Student: The target is single-stranded DNA-binding protein: MNETMVCVVGNVATQPVCRELSTGSSARFRLAVTSRYWDREKNEWTDGHTNFFTVWARRTLAANVASSVSLGDPVVVQGRLKVRTEQRDGQSWASADVDAVAIGHDLSRGTSAFRRTPRGEAPGADRSPSQPEPAWETPPPGERLDPASELRPEPAGVT

The starting minibinder is: SSEGEYRAIMARLLRVLPAANRYLLRLLRQGISASETEAAIKRFLRERGAPMRKVFVLPSYDEHGRDLLEIAVIN

Backbone model:
């Protein structure tokens, strides 16, 4: 079967969420790729359309993402593209998903400190001092099979 | 327009995102449409001094295929 391999360059648009599954660690984040064009009237580069991808990382890569990648980081993602069409609220929408093979910081935008992964490193990266936002730990009822979804942090107010 | 301004904006967003995500969950339980949810989240962030023009509420799904909405932030 033919795989669609892509290399996508952009910024991390959500804080990566890492979960332990029976098949190993899994990490997920959204990647934003914003086109840019030269605006002659303003004499400046201007942001155009933004494409959003969902990036999935598995096993060792997932743990390393959780330890290394944060919201806003400029990254390069190489992996397999899958495009899904879904129906929600009577509307069609497309999901562009990348099953990542490799993820790295975009060094044209900054520096990164590399640390080699020890063999057999446990998941649970300590980079989570910015704990996943409560919304991810209390999903809609359809996700109540996840033990974490049973914890309801705040029934009152938006504060 | 400098790096300092960007860092201040991101710090404010990071402080308020947990509350915004809790509000998002409440809106989902009420059956609010995606477009109405985005407008509400942007208003919530504006009222708390965070920039809303860099915020999107996106349809998503988890590893089990269950539907989600999530707050995305662009640079």
């Amino acid at each position: 079967m033919n795989e669609t391999m892509v290399c996508v360059v952009g910024n991390v648009a959500t804080q990566p969420v890492c979960r332990e599954l029976s098949t190993g660690s899994s990490a997920r984040f959204r990647l934003a790729v914003t086109s840019r064009y030269w605006d002659r009237e303003k004499n400046e580069w201007t942001d155009g359309h933004t494409n959003f991808f969902t990036v999935w990382a598995r096993r060792t890569l997932a743990a390393n993402v959780a330890s290394s990648v944060s919201l806003g980081d400029p990254v390069v993602v190489q992996g397999r593209l899958k495009v899904r069409t879904e129906q929600r609220d009577g509307q069609s929408w497309a999901s562009a998903d990348v099953d990542a093979v490799a993820i790295g910081h975009d060094l044209s935008r900054g520096t990164s400190a590399f640390r080699r992964t020890p063999r057999g490193e446990a998941p649970g990266a300590d980079r989570s001092p910015s704990q996943p936002e409560p919304a991810w730990e209390t999903p809609p009822p359809g996700e109540r099979l996840d033990p974490a979804s049973e914890l309801r942090p705040e029934p009152a107010g938006v504060t | 327009s400098s790096e300092g301004e960007y860092r201040a904006i991101m710090a404010r967003l990071l402080r308020v995102l947990p509350a915004a995500n809790r509000y998002l969950l409440r809106l989902l339980r009420q059956g609010i449409s995606a477009s109405e949810t985005e407008a509400a989240i942007k208003r919530f962030l504006r009222e708390r001094g965070a920039p809303m023009r860099k915020v999107f509420v996106l349809p998503s799904y988890d590893e089990h295929g269950r539907d989600l909405l999530e707050i995305a932030v662009i640079n």

Tutor: All the structures and binding outcomes here are computed predictions, and none has been measured.

Student: In the first trial, is binding to the target worse or better with the binder mutation R66K?

Tutor: Neither; predicted binding is about the same, so the start remains the running best. The binder shifts, but neither arginine nor lysine makes a lasting target contact from this position in its second strand, and the positive charge is conserved.

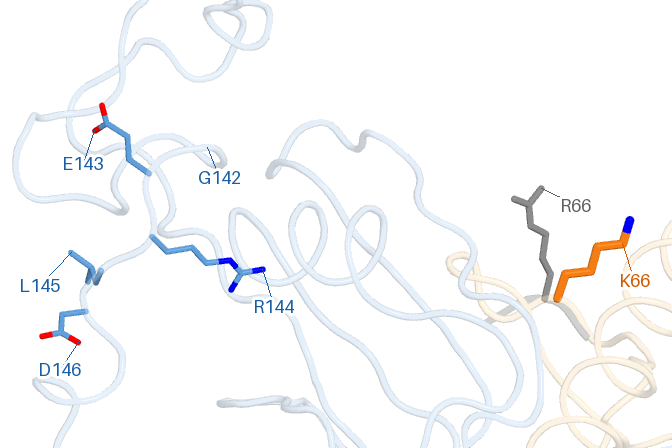
R66K near target residues G142 to D146, with the old side chain gray, the new one orange and the target's residues blue. Here and below, any dashes link polar atoms that lie close in one sampled model; the text counts only contacts that most of the models share.

Student: Is the L17P variant a weaker or stronger partner for the target?

Tutor: Much weaker, the prediction suggests. L17, in the binder's first helix, only grazes target L71, yet the variant has no reliable binding pose. Proline lacks the backbone NH used in helical hydrogen bonds, so it may disturb the binder's fold.

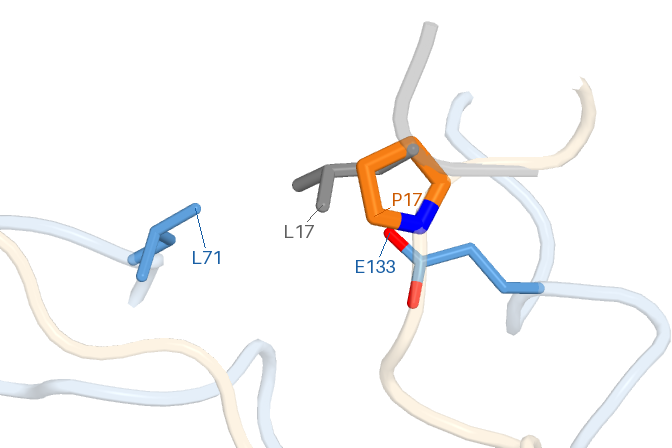
L17P laid onto the earlier design's pose, with target L71 and E133.

Student: Would L58F/A72L make the binder better?

Tutor: Probably not; it looks far worse. In the running best, L58 on the first strand rests against target R30 and F52, and A72 on the second against target A13. With both enlarged, the binder cannot be placed with confidence. Crowding is plausible, though either mutation could be responsible.

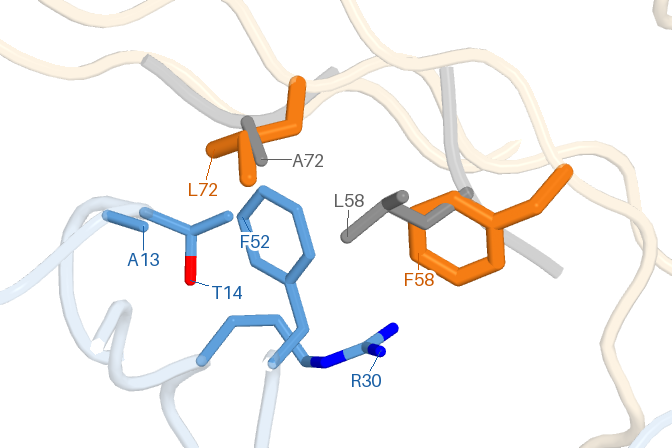
L58F/A72L laid onto the earlier design's pose, with target A13, T14, R30 and F52.

Student: Is binding worse or better with R26L?

Tutor: Far worse, as modelled, with no dependable pose. R26 sits in the binder's first helix without a steady target contact, so the interface doesn't explain this. Losing a charged side chain might affect the binder's own structure.

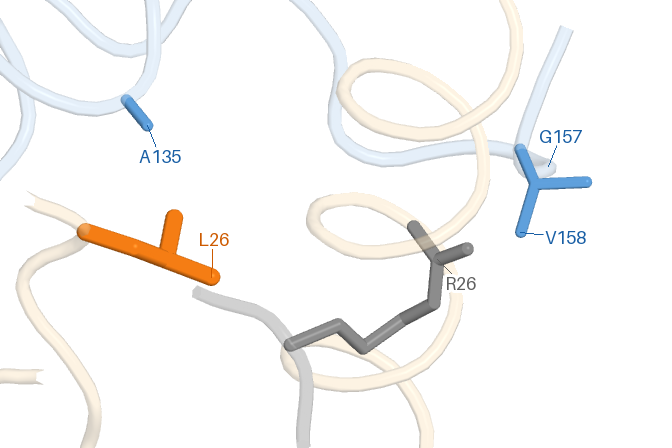
R26L laid onto the earlier design's pose, with target A135, G157 and V158.

Student: Is F44T/L68Y a weaker or stronger partner?

Tutor: Weaker, by prediction. Binder position 44, in the second helix, has no regular target contact either way. On the second strand, L68's backbone hydrogen bond to target R88 gives way to a bond from Y68 to target R28. The shifted binder gains a salt bridge from E63 to target R19 and packing from I74 on target A32, but loses P59's backbone bond to target R30 and N75's contact with target N11. New contacts need not add up to a better design.

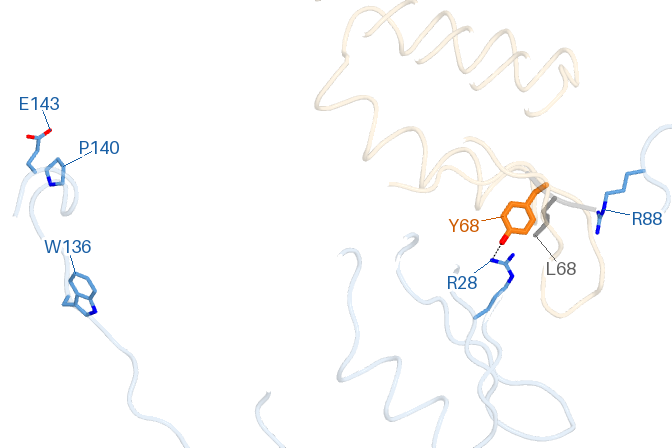
L68Y, with target residues including R28 and R88.

Student: Would L17F/L28V improve the binder?

Tutor: Probably not; it looks far worse, and no convincing pose emerges. Both positions lie in the binder's first helix, where L17 brushes target L71 and L28 has no steady partner on the target. The changes in size may upset internal packing, but their effects can't be separated.

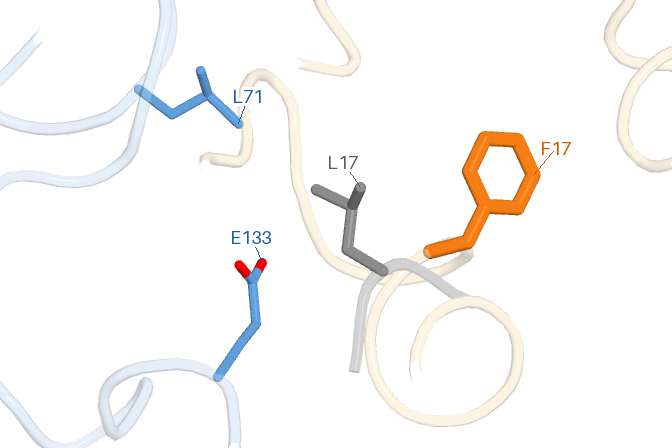
L17F laid onto the earlier design's pose, with target L71 and E133.

Student: And is binding worse or better with L17H?

Tutor: Far worse in the prediction, again without a trustworthy pose. Proline, histidine and phenylalanine, the last in a pair, all fare badly here. Since binder L17 hardly meets target L71, I infer that leucine's shape and hydrophobicity mainly support the binder itself.

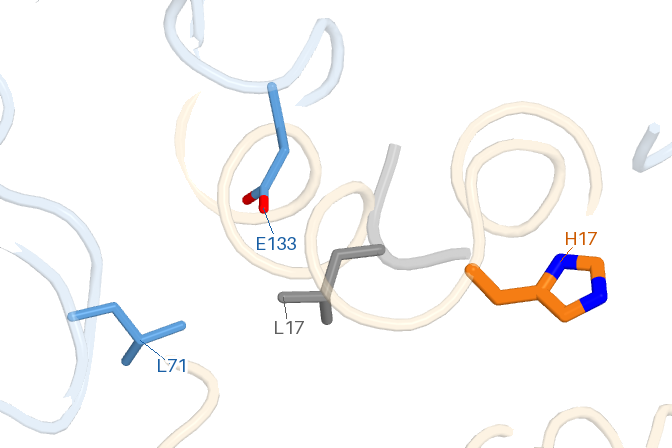
L17H laid onto the earlier design's pose, with target L71 and E133.

Student: Is the E70F variant a weaker or stronger partner?

Tutor: It is expected to be much weaker. E70, on the binder's second strand, forms salt bridges with target R28 and R30 and also lies against R30. Phenylalanine cannot supply that negative charge, which may be why the variant finds no reliable placement.

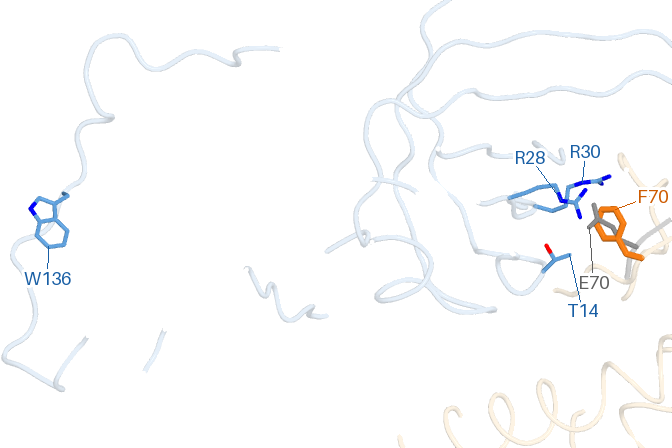
E70F, with target T14, R28, R30 and W136.

Student: Would Y23R/L68S make the binder better?

Tutor: Probably, yes, and it becomes the running best. Position 23, in the binder's first helix, has no steady target contact before or after. The pose shifts, and S68 keeps the backbone hydrogen bond that L68 makes to target R88. Such a bond doesn't need leucine's side chain, but the contacts reveal neither why the design improves nor which mutation helps.

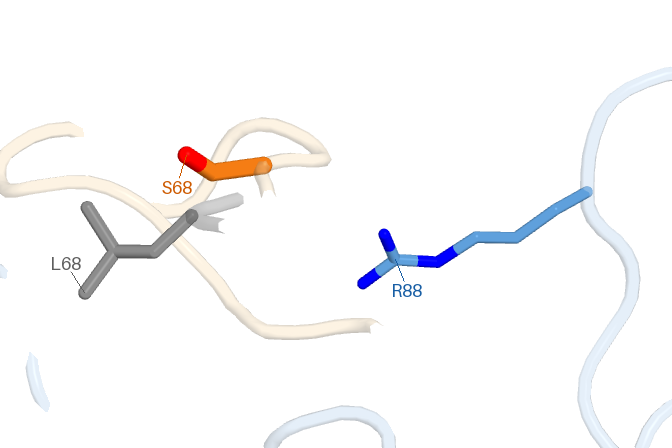
L68S beside target R88, with the old binder laid onto the new pose.

Student: On that background, is binding worse or better with F56L?

Tutor: Predicted binding is far worse. F56, on the binder's first strand, sits against target F52, and leucine still reaches that residue. Presumably a broad aromatic ring fits this surface in a way that a smaller, branched side chain cannot match.

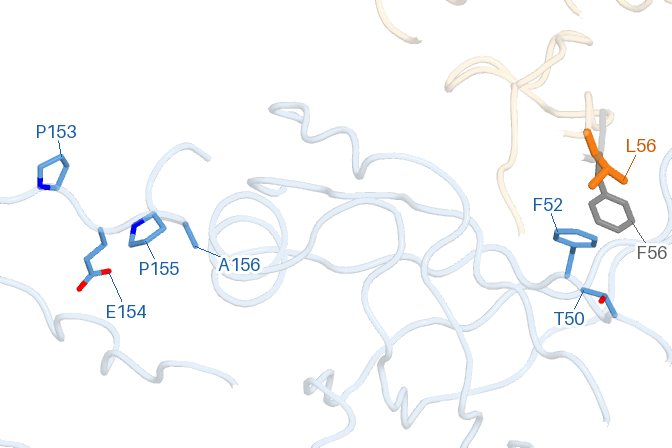
F56L, with target residues including T50 and F52.

Student: Is A34D a weaker or stronger partner?

Tutor: Much weaker, as computed. A34, in the binder's second helix, just brushes target D89. Aspartate presses against it, bringing negative charges together, so repulsion is a likely cause. The binder also shifts, and its N75 loses contact with target N11.

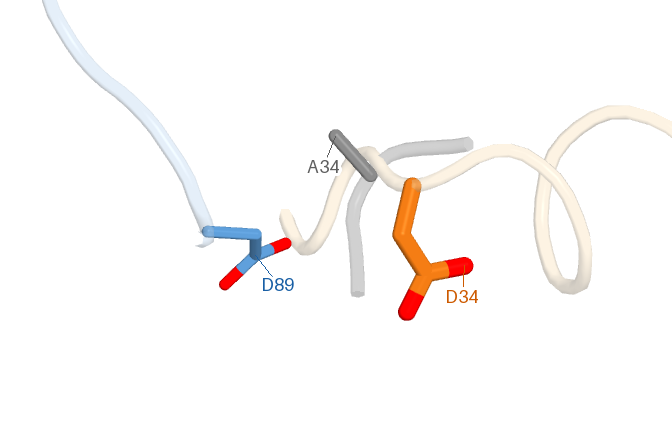
A34D beside target D89, with the old binder laid onto the new pose.

Student: Would P59K/E63H make the binder better?

Tutor: Probably not; it looks worse. In a binder loop, E63 scarcely reaches target R19, whereas H63 packs against target R19, S26 and W56 and hydrogen-bonds to S26. Binder Y61 also gains contacts with target R28 and R84. On the first strand, K59 keeps proline's backbone bond to target R30 but puts a positive charge against target R88. In the shifted pose, binder S60 and S68 lose their backbone bonds to R88, and binder D67 nears the like-charged target E86. Those costs may outweigh the gains, though neither mutation is isolated.

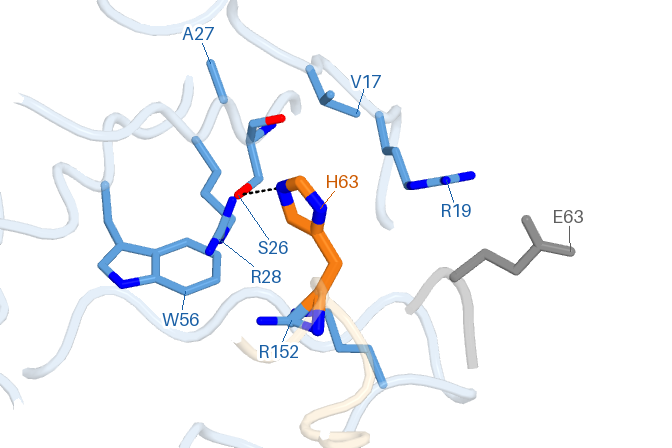
E63H near target R19, S26 and W56, with the old binder laid onto the new pose.

Student: Is binding worse or better with A34I?

Tutor: Better, by prediction, so A34I joins Y23R/L68S in the running best. The pose shifts, and alanine's slight touch on target D89 gives way to no steady contact at all. The contacts don't explain the gain. Isoleucine avoids aspartate's charge and might help the binder's own packing.

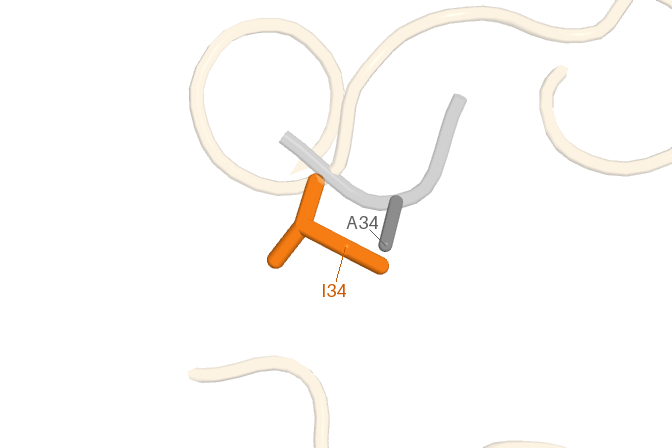
A34I, with the old binder laid onto the new pose and no target residue close enough to draw.

Student: Is M10V/P59Q a weaker or stronger partner?

Tutor: Far weaker, the prediction suggests. M10, in the binder's first helix, leans on target L71, a contact the shorter valine loses. Binder Q59 still meets target W93 but gives up proline's packing on target R88 and backbone bond to target R30. Binder S68 also loses its bond to R88. Either mutation could account for the drop.

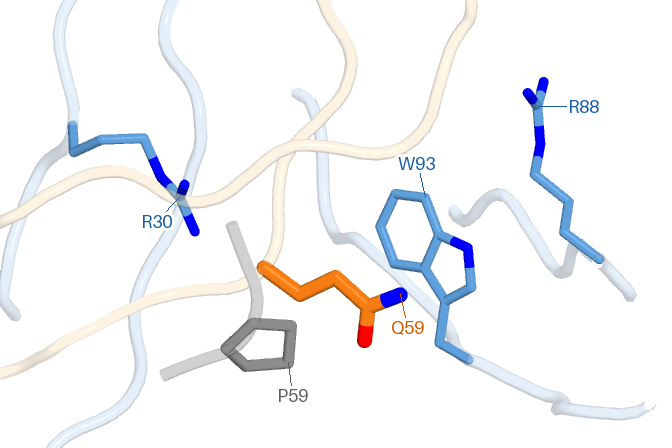
P59Q, with target R30, R88 and W93.

Student: Would R53T improve the binder?

Tutor: Probably not; it looks about the same, and the running best keeps R53. Threonine removes this first-strand residue's salt bridge with target D47, apparently at little cost. Exposed salt bridges often contribute little because water competes for the charges.

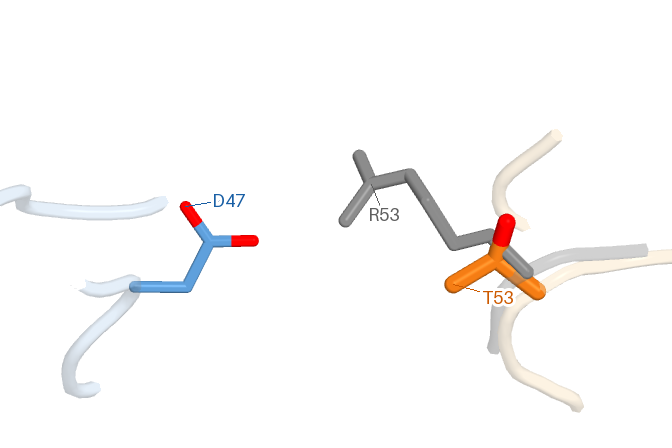
R53T, with target D47.

Student: Is binding worse or better with P59Y?

Tutor: Far worse, as modelled. Tyrosine retains the backbone bond to target R30 and packing on target R88, but loses target W93. The pose shifts, and binder S68's bond to R88 disappears, as in both other variants at position 59. Proline's rigid ring may hold the strands in a shape that supports that bond.

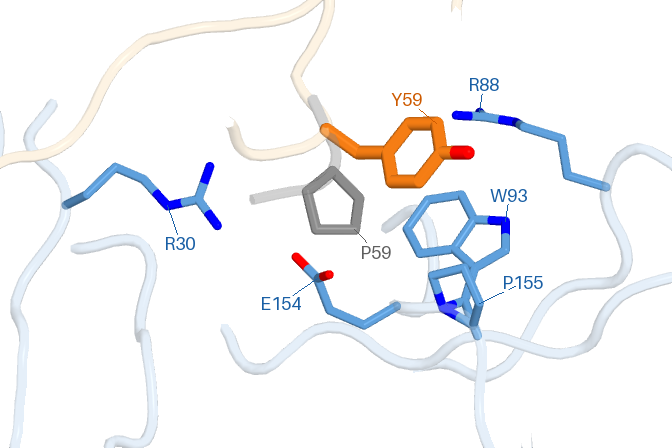
P59Y, with target residues including R30, R88 and W93.

Student: Is R23Y/L69Y a weaker or stronger partner?

Tutor: Stronger, according to the prediction, and it becomes the running best. Binder position 23 returns to tyrosine, still with no steady target contact. On the second strand, L69 grazes target R88, while Y69 lightly touches target R88 and D89 in a shifted pose. Tyrosine may suit those polar neighbours, but such faint contacts explain little, and neither mutation can take sole credit.

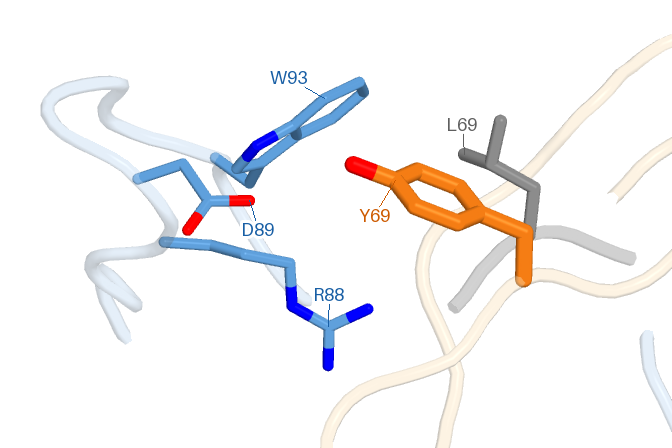
L69Y, with target R88, D89 and W93.

Student: Would F56Y make the binder better?

Tutor: Probably not; it looks essentially unchanged, so F56 stays. Phenylalanine here rests on target T50 and F52, while tyrosine keeps only F52. The binder shifts, and its K54 loses a salt bridge with target D47. Set beside F56L, this suggests that the aromatic ring is what matters.

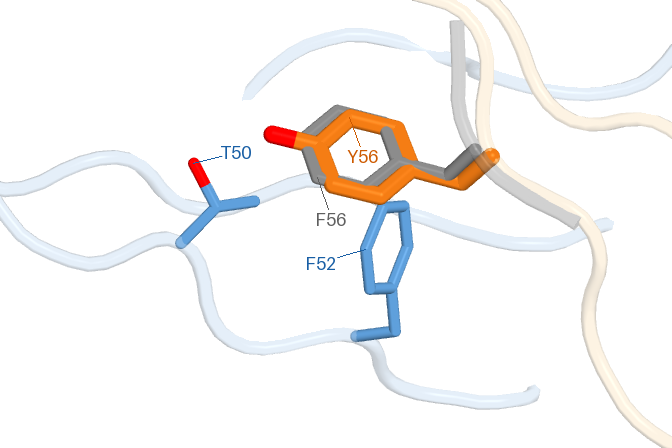
F56Y, with target T50 and F52.

Student: Is binding worse or better with Y6S/E70W?

Tutor: It is predicted to be far worse. In the binder's first helix, serine loses Y6's light contacts with target L71, G72 and D73. Binder W70 lies against target T14 and V17, giving up the salt bridges with target R28 and R30. As the pose shifts, binder Y69 gains a hydrogen bond to target D89, and binder K54 loses its bridge to target D47. Losing glutamate's charge would fit E70F too, though Y6S may contribute.

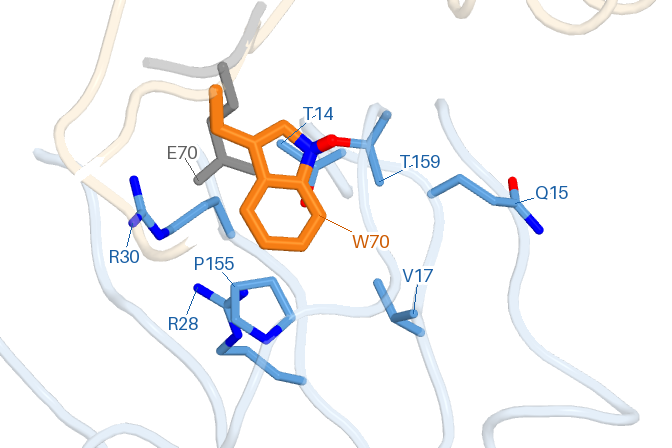
E70W, with target residues including T14, V17, R28 and R30.

Student: Which design is best overall?

Tutor: The one carrying A34I/L68S/L69Y, with position 23 back at its starting tyrosine. It ranks far above the start, and its interface is predicted with confidence. Its sequence is: SSEGEYRAIMARLLRVLPAANRYLLRLLRQGISISETEAAIKRFLRERGAPMRKVFVLPSYDEHGRDSYEIAVIN

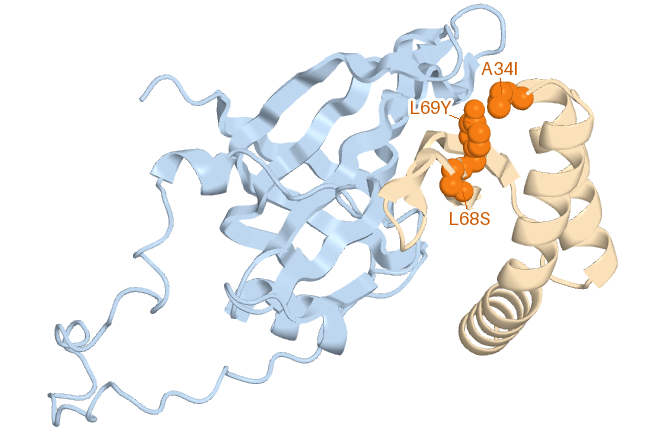
The whole final complex, with the target pale blue, the binder pale orange and the A34I/L68S/L69Y side chains as orange spheres.

Student: What does this target want from a binder?

Tutor: The predictions favor an interface carried mainly by the binder's two strands. For packing, they favor an aromatic ring at 56 against target T50 and F52, leucine at 58 against target R30 and F52, and alanine at 72 against target A13 and F52, though the last two are only changed together. Binder V73 pairs its backbone with target A13, and binder I74 rests on target A32. From the first helix, M10 and L13 cover target L71, and L14 meets target Q15.

Around the target's arginines, the predictions favor glutamate at 70 for R28 and R30, and proline at 59, bonding to R30 through its backbone and lying against target R88 and W93. R88 also takes a salt bridge from binder D67 and backbone bonds from binder S60 and S68. At the margins, they favor isoleucine at 34 and keeping binder L17 and R26, while serine at 68 and tyrosine at 69 have support only from paired mutations.

They argue against replacing binder P59, putting an aromatic residue at 70, removing the ring at 56, enlarging 58 and 72 together, or placing like charges beside target D89 and probably R88.